A phenylalanine in a surface loop marked this site, where side chains from two binder helices gathered around its ring. The target was the CbiE subunit of precorrin-6y C5,15-methyltransferase (decarboxylating) from Archaeoglobaceae, possibly a single domain of it.

Target sequence: MLYVVGVGAAKGYLTDRAKEIISKAEVVYGSERAIEYAKEFIRGEIRVLKKFGKDVYEEIEREAKDKKVVVLSTGDPMVSGLGKKINGIVEPGISSVQLALAKLRVDLCEVVVVDSHGKDSYDEIEKALEFRGKVLVLADKNFDLSKVKGRVIVLENLGLEDERVGEDIKSDLAIVYVER

Starting minibinder, 67 residues: GEKELNRLYHEVIQDFSGVDFSNDEHELLYEIKEELIKLVKEGKITVEEFVRLSYEEISERFGVTPN

Co-folded model of the target and the binder:
């Protein structure tokens, strides 16, 4: 039995369903950060992921034929997460997108979410602004704010000690809100 | 400076464009970047070595090859 479980964007965002699934797992895989968010509910063997990729995921899937296995995903597994990469039952979590929308007081149905981590999505962002006038961009330090036209709010490290809201990007854990 | 290293690292990631990195995978990518930037700042590696090690670490940690 294999679950891919969202642990939330920061400590304190585990759902009751996630806690229950995690507590029943014999083996729990995750990054150091994902494990830290779930640690008090883990009863099985902890496996810190030091490598990722298809071969790692296939090995986990094979192990889950004989064991109750959980793979932890920070935030939500379906917001550019591990949910589409690992063949298991997806349990949702609280994503940084939800934290951003809450701070902005903007409805999810009002925006287009665009992933720009490690890639240039400026054409997609422009089309999204033409369509809805509001875009949430998943960004990093390399995102060029001068290539978007509109009112910009940058939300960084949401839920963490160094959480900030501003007009510039200083961290790789950034969401850029653009409205036109 | 650090801005140039971030730009160079972005270019390295683009050479793995056949790989669809998730947010969880990007977390490791950024950890690799920050460790290598630290080594450049400490004078332990050059900018050329930063680029080479970036390719090596990404290939090893994700089981992938560049384009």
């Amino acid at each position: 039995m294999l679950y891919v479980v969202g642990v939330g964007a920061a400590k304190g965002y585990l759902t009751d369903r996630a806690k229950e699934i995690i507590s029943k797992a014999e083996v729990v895989y995750g990054s150091e950060r994902a494990i830290e968010y779930a640690k008090e509910f883990i009863r099985g063997e902890i496996r810190v992921l030091k490598k990722f990729g298809k071969d790692v995921y296939e090995e986990i899937e094979r192990e889950a034929k004989d064991k109750k296995v959980v793979v932890l995903s920070t935030g939500d597994p379906m917001v550019s997460g591990l949910g589409k990469k690992i063949n298991g039952i997806v349990e949702p979590g609280i994503s940084s997108v939800q934290l951003a929308l809450a701070k902005l007081r903007v409805d999810l149905c009002e925006v287009v979410v665009v992933d720009s981590h490690g890639k240039d999505s400026y054409d997609e962002i422009e089309k999204a602004l033409e369509f809805r006038g509001k875009v949430l961009v998943l960004a990093d330090k390399n995102f060029d704010l001068s290539k978007v036209k509109g009112r910009v709010i940058v939300l960084e490290n949401l839920g963490l000690e160094d959480e900030r809201v501003g007009e510039d990007i200083k961290s790789d854990l950034a969401i850029v809100y653009v409205e036109r | 400076g650090e801005k140039e290293l971030n730009r160079l690292y972005h270019e390295v990631i683009q050479d793995f464009s056949g790989v669809d990195f998730s947010n969880d995978e990007h977390e490791l990518l950024y950890e690799i970047k920050e460790e290598l930037i630290k080594l450049v700042k400490e004078g332990k590696i050059t900018v050329e070595e930063f680029v080479r090690l970036s390719y090596e670490e990404i290939s090893e940690r994700f089981g992938v090859t560049p384009n």

All structures and outcomes here came from a computer model, so they are plausible predictions that no experiment has checked.

That phenylalanine, target F52, met binder E25 and L28 from helix 2 and F62 from helix 3. Helix 2 supplied much of the remaining interface, while helix 1 lay against the target loops bearing G118 and N142. Each mutant was built on the best design so far, called the baseline, and compared with it.

We tried F21→I + S22→A, and binding dropped sharply, per the model. Both positions lay in the loop before helix 2. Binder residue 21 still only grazed target K85, and A22 rested against target G81 and K85 as the serine had. These nearly unchanged contacts did not explain the loss.

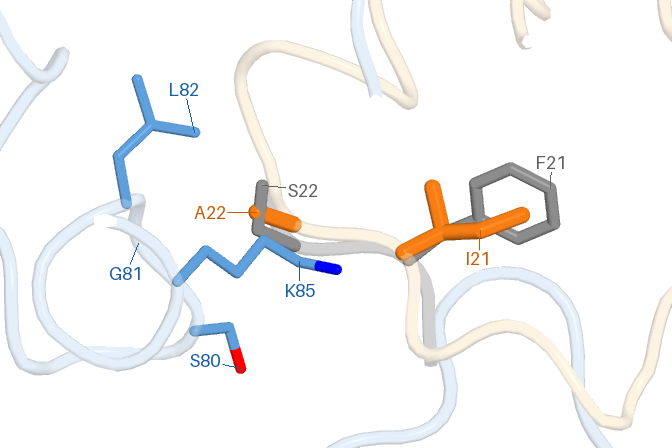
F21→I + S22→A near target S80, G81, L82 and K85, with old side chains in gray, new ones in orange and target residues in blue. Here and below, any dashes link polar atoms that lie close in one sampled model; the discussion ignores those that don't recur across predictions.

The Q14→A + N23→R + D24→N + K33→I change seemed to hurt predicted binding. On helix 2, R23 lacked the asparagine's hydrogen bonds to target H117 and the V79 backbone, and I33 could not keep the salt bridge to target D172. Binder N24 still bonded to target S73 and T74, while A14 gave up only a faint contact. The lost polar pairings may have mattered, but no edit was isolated.

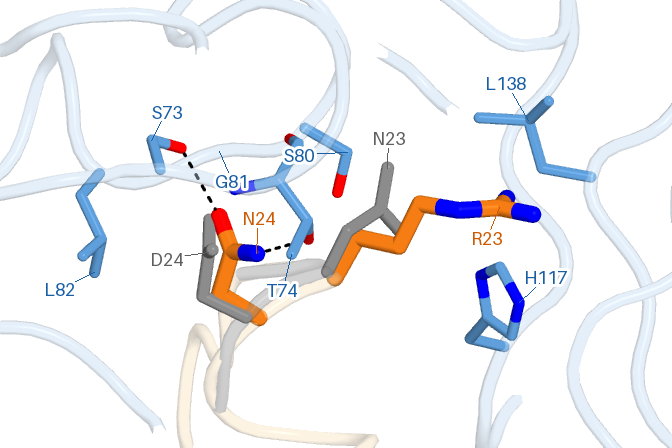
N23→R + D24→N among target S73, T74, S80, L82 and H117.

The bottom line on E27→M was much poorer predicted binding. The helix 2 glutamate had formed a salt bridge with target R33, whereas the neutral methionine lay against target L173. Binder D20 also lost its bridge to target K84. In this setting, a hydrophobic contact apparently did not repay the lost charge pairing.

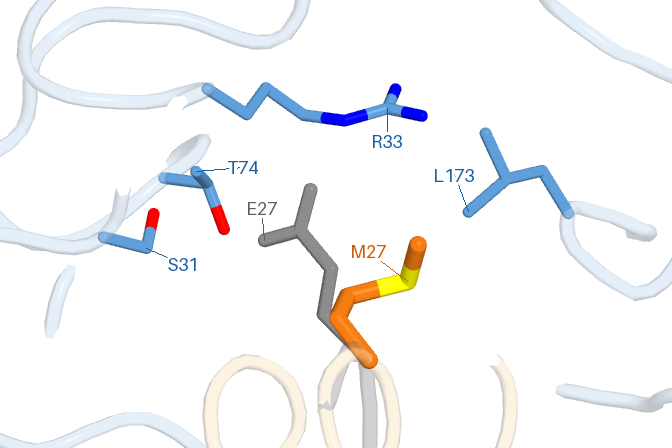
E27→M beside target R33, T74 and L173.

With H10→R + D24→E + E34→F + R61→A, modelled binding fell steeply. The model could not place this binder reliably, so there were no new contacts to read. The original residues had all made polar links: H10 to target D120 and N142, D24 to target S73 and T74, E34 to target K141, and R61 to the target backbone at K50 and F52.

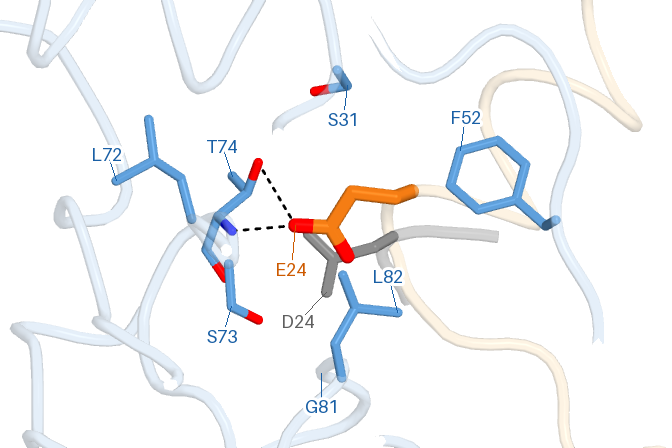
D24→E among target S31, F52, S73, T74 and L82.

The F62→M edit seemed to help predicted binding, and it became the baseline. Both side chains sat against target F52 from helix 3, and the flexible methionine may have fitted the ring more comfortably. Elsewhere, binder D20 switched its salt bridge from target K84 to K119 and came near the like charge of target D115.

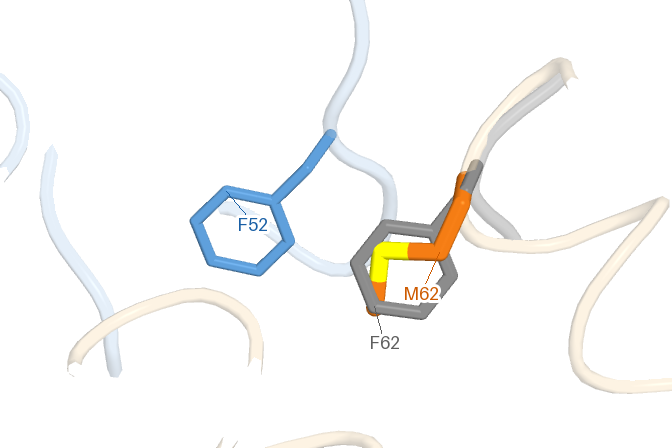
F62→M next to target F52.

For H10→S + N23→T + E34→R + G63→V, the bottom line was far poorer predicted binding. The small S10 kept a hydrogen bond to target N142 but left G118, K119 and D120, and T23 lost the bonds to target V79 and H117. Binder R34 paired with target D172 in place of K141, and V63 reached target D55. The new contacts apparently could not offset the losses.

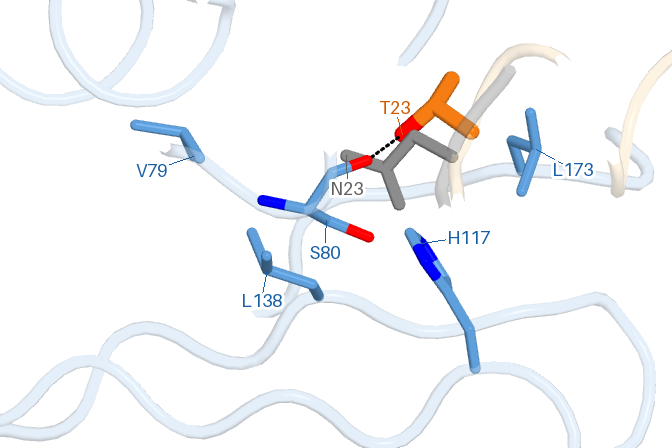
N23→T near target V79, S80 and H117.

We tried Y30→E, and binding declined, per the model. The helix 2 tyrosine had lain against target D140 and D172 and hydrogen-bonded to D140. Glutamate removed the ring and put a negative charge near target D172, where it was probably repelled. Binder H10 also lost much of its hold on the target's G118 loop.

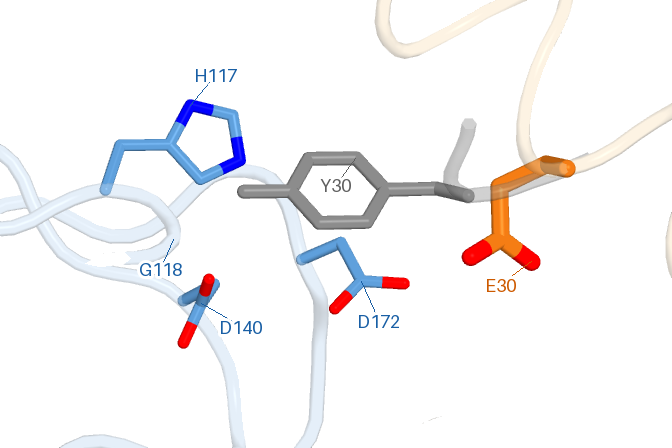
Y30→E beside target H117, D140 and D172.

The I13→Q + D24→K change seemed to hurt badly in the model, which found no dependable placement for the binder. On helix 1, I13 had rested against target G118. Binder D24 had bonded to target S73 and T74, in a spot that may have been too tight for longer side chains. The earlier glutamate mutant fitted that idea, though both carried other edits.

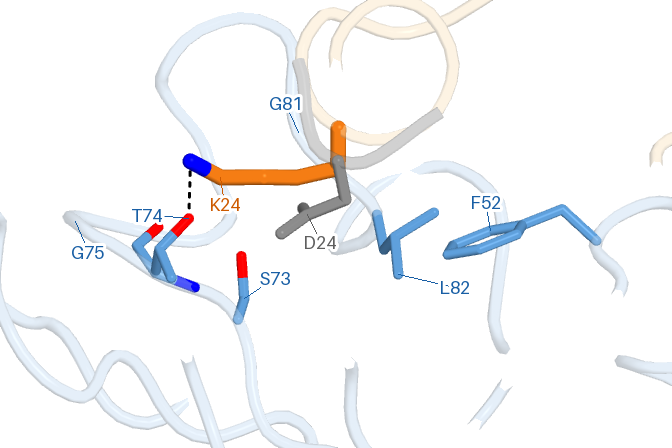
D24→K among target F52, S73, T74 and L82.

The bottom line on D20→E + F21→H + S22→R + K33→R was much weaker predicted binding. Binder E20 lost the salt bridge to target K119, and H21 remained peripheral. Binder R22 spread across the target's S80–K85 loop but brought positive charge near K84. The new arginine at binder position 33 kept the bridge to target D172 while approaching target K141. Repulsion from these lysines may have contributed.

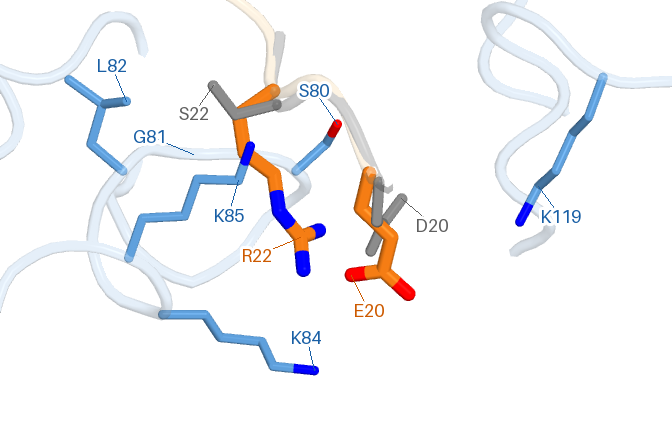
D20→E + S22→R near target S80, K84, K85 and K119.

With Q14→K + F21→L + E27→D + L28→D, modelled binding dropped. Binder K14 gained a salt bridge to target D120, D27 kept the one to target R33, and L21 still made only glancing contact. Binder D28 set a carboxylate against target F52 where leucine had offered a nonpolar surface, a plausible cost that was not tested alone.

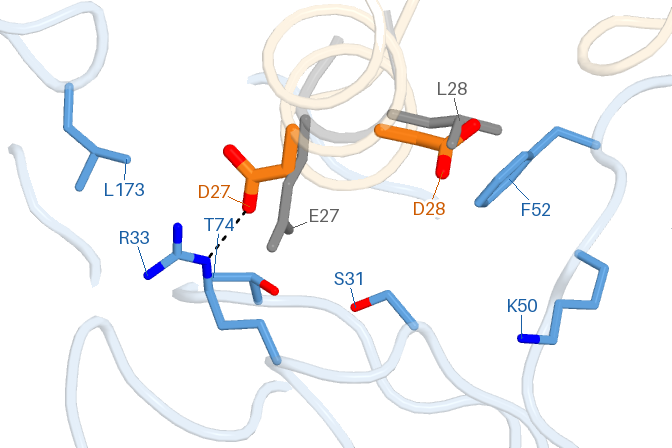
E27→D + L28→D near target R33, K50 and F52.

The I13→L + Y30→F change seemed to help predicted binding, and both edits joined F62→M in the baseline. Binder F30 stayed against target D140 and D172 without the tyrosine's hydrogen bond, suggesting that the ring mattered more than its hydroxyl. Binder L13 only brushed target G118, while neighboring Q14 gained a hydrogen bond to that glycine's backbone. Neither edit could be credited separately.

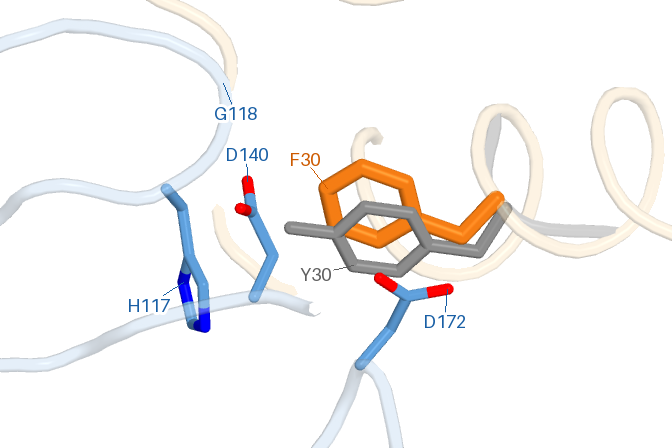
Y30→F beside target H117, D140 and D172.

For H10→Y, the bottom line was far poorer predicted binding. The helix 1 tyrosine still touched target G118 and N142 but lacked the histidine's hydrogen bonds to target D120 and N142. Binder H26 also lost its bond to the target H117 backbone. In this setting, the larger ring seemed to find no replacement polar partners.

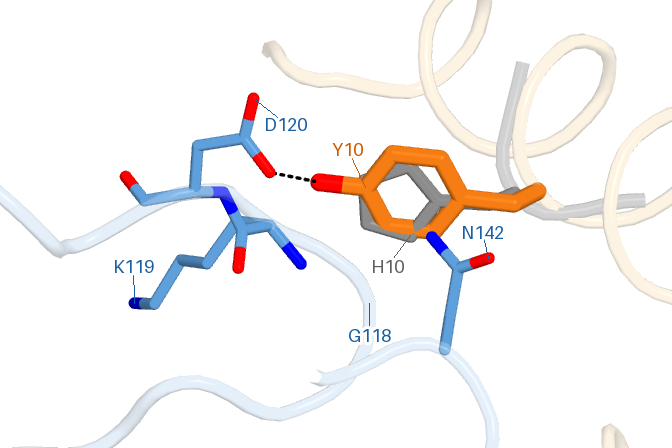
H10→Y near target G118, K119, D120 and N142.

We tried H10→Y + E27→M, and binding fell sharply, per the model. Binder Y10 again lay against target G118 and N142 without hydrogen bonds. Binder M27 touched target R33 and L173 but could form no salt bridge. Combining the edits restored neither set of polar contacts.

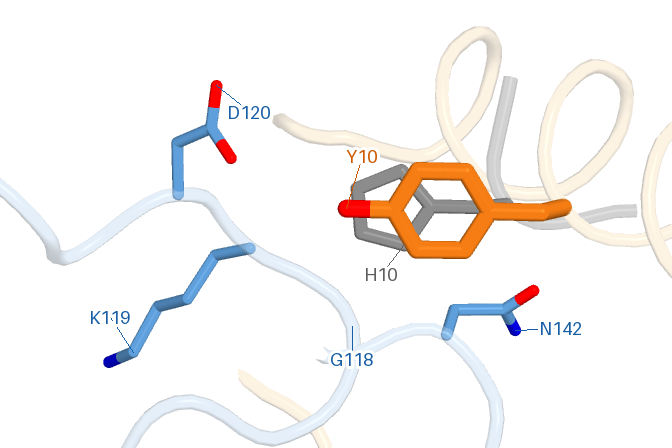
H10→Y alongside target G118, D120 and N142.

The D20→N + F21→A + N23→L + G63→Y change seemed to hurt predicted binding severely. Neutral N20 lost the salt bridge to target K119, and L23 touched target S80 and H117 without the asparagine's side-chain hydrogen bonds. Binder A21 stayed peripheral, while Y63 gained contact with target K51, D55 and V56. The added surface apparently did not make up for the polar losses.

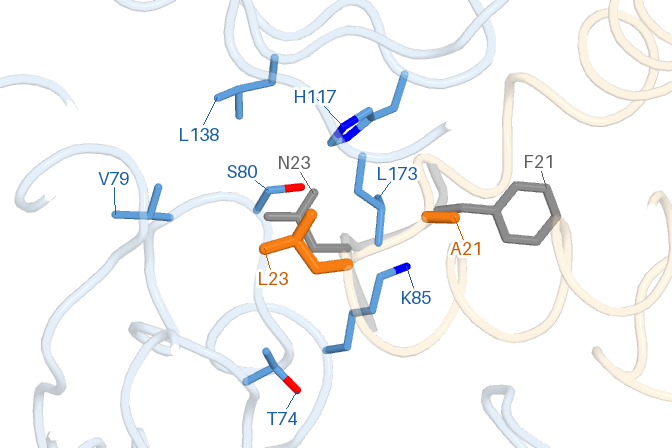
F21→A + N23→L near target V79, S80, K85 and H117.

The bottom line on N6→E was poorer predicted binding. The helix 1 asparagine had only skimmed target K141 and N142, and glutamate formed a salt bridge with K141. However, binder H10 lost its hydrogen bond to target N142, and binder D24 its bond to target S73. The new bridge may have come at the expense of the surrounding fit.

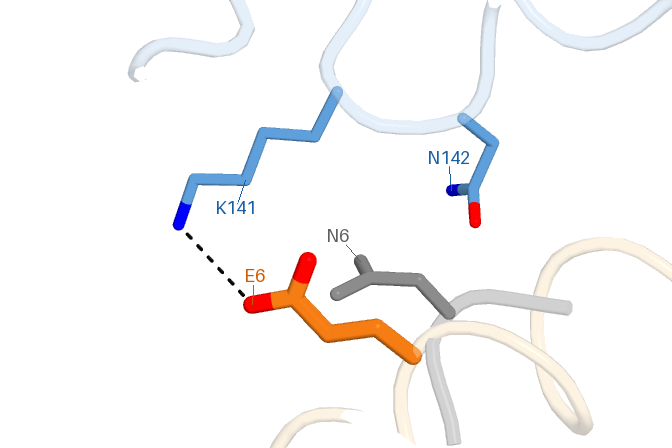
N6→E beside target K141 and N142.

With E27→Y, modelled binding dropped steeply. The tyrosine lay against target R33, T74 and L173 but gave up the salt bridge to R33. Binder D24 also lost contact with target S73, so the bulky ring may have disturbed the seating of helix 2.

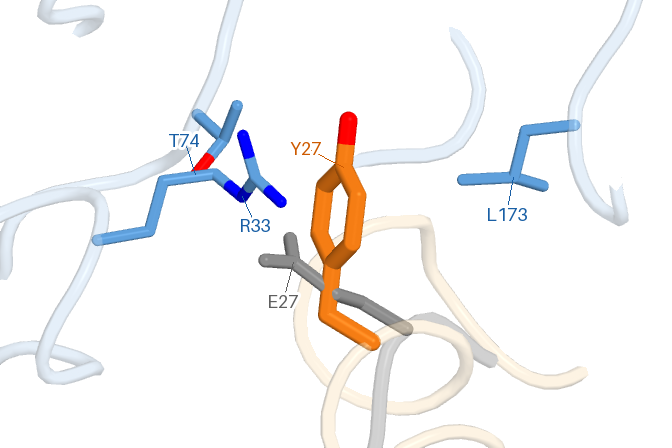
E27→Y among target R33, T74 and L173.

The H10→Y + S22→A + H26→L + E27→M change seemed to help predicted binding, and it became the baseline. Binder Y10 now lay along target D140, K141 and N142, hydrogen-bonding to D172 and the K141 backbone. Binder L26 stayed against target H117 without the histidine's backbone bond, A22 kept the serine's contacts, and M27 rested on target R33. H10→Y + E27→M had fared badly before, so S22→A, H26→L or both changed the result. Perhaps leucine let the tyrosine settle differently, but it was never tested alone.

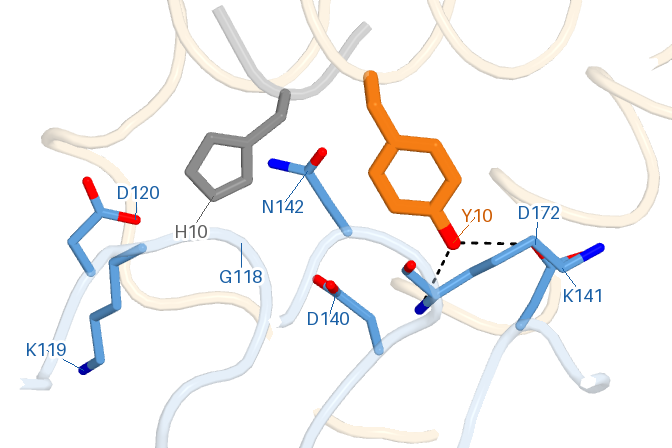
H10→Y among target G118, D120, D140, K141, N142 and D172.

This mutant was the best overall, with a confidently modelled interface and far better predicted binding than the start. It carried H10→Y + I13→L + S22→A + H26→L + E27→M + Y30→F + F62→M.

Final sequence: GEKELNRLYYEVLQDFSGVDFANDELMLLFEIKEELIKLVKEGKITVEEFVRLSYEEISERMGVTPN

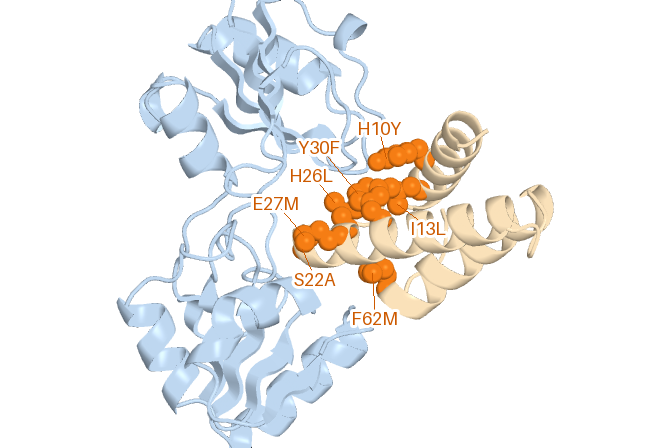
The whole final complex, with the target in pale blue, the binder in pale orange and side chains that differ from the start as orange spheres.

Overall, the predictions favored nonpolar cover for target F52, from leucine at binder position 28 and methionine at 62. They also favored keeping the short, polar binder residues N23 and D24 at the target loops around T74 and S80, since every mutant that replaced either fared worse. Unedited binder E25 and E60 paired with target K85 and K51, while D20 and K33 supplied further salt bridges.

Binder position 30 suited an aromatic ring against target D172. Positions 10 and 27 depended on their surroundings: histidine and glutamate were preferred until tyrosine and methionine arrived together with A22 and L26. The predictions argued against an acid at binder position 30 and a tyrosine at 27. Less certainly, they argued against charge at 28, long side chains at 24 and positive charge near target K84. Extra contacts were generally not favored when they displaced existing hydrogen bonds.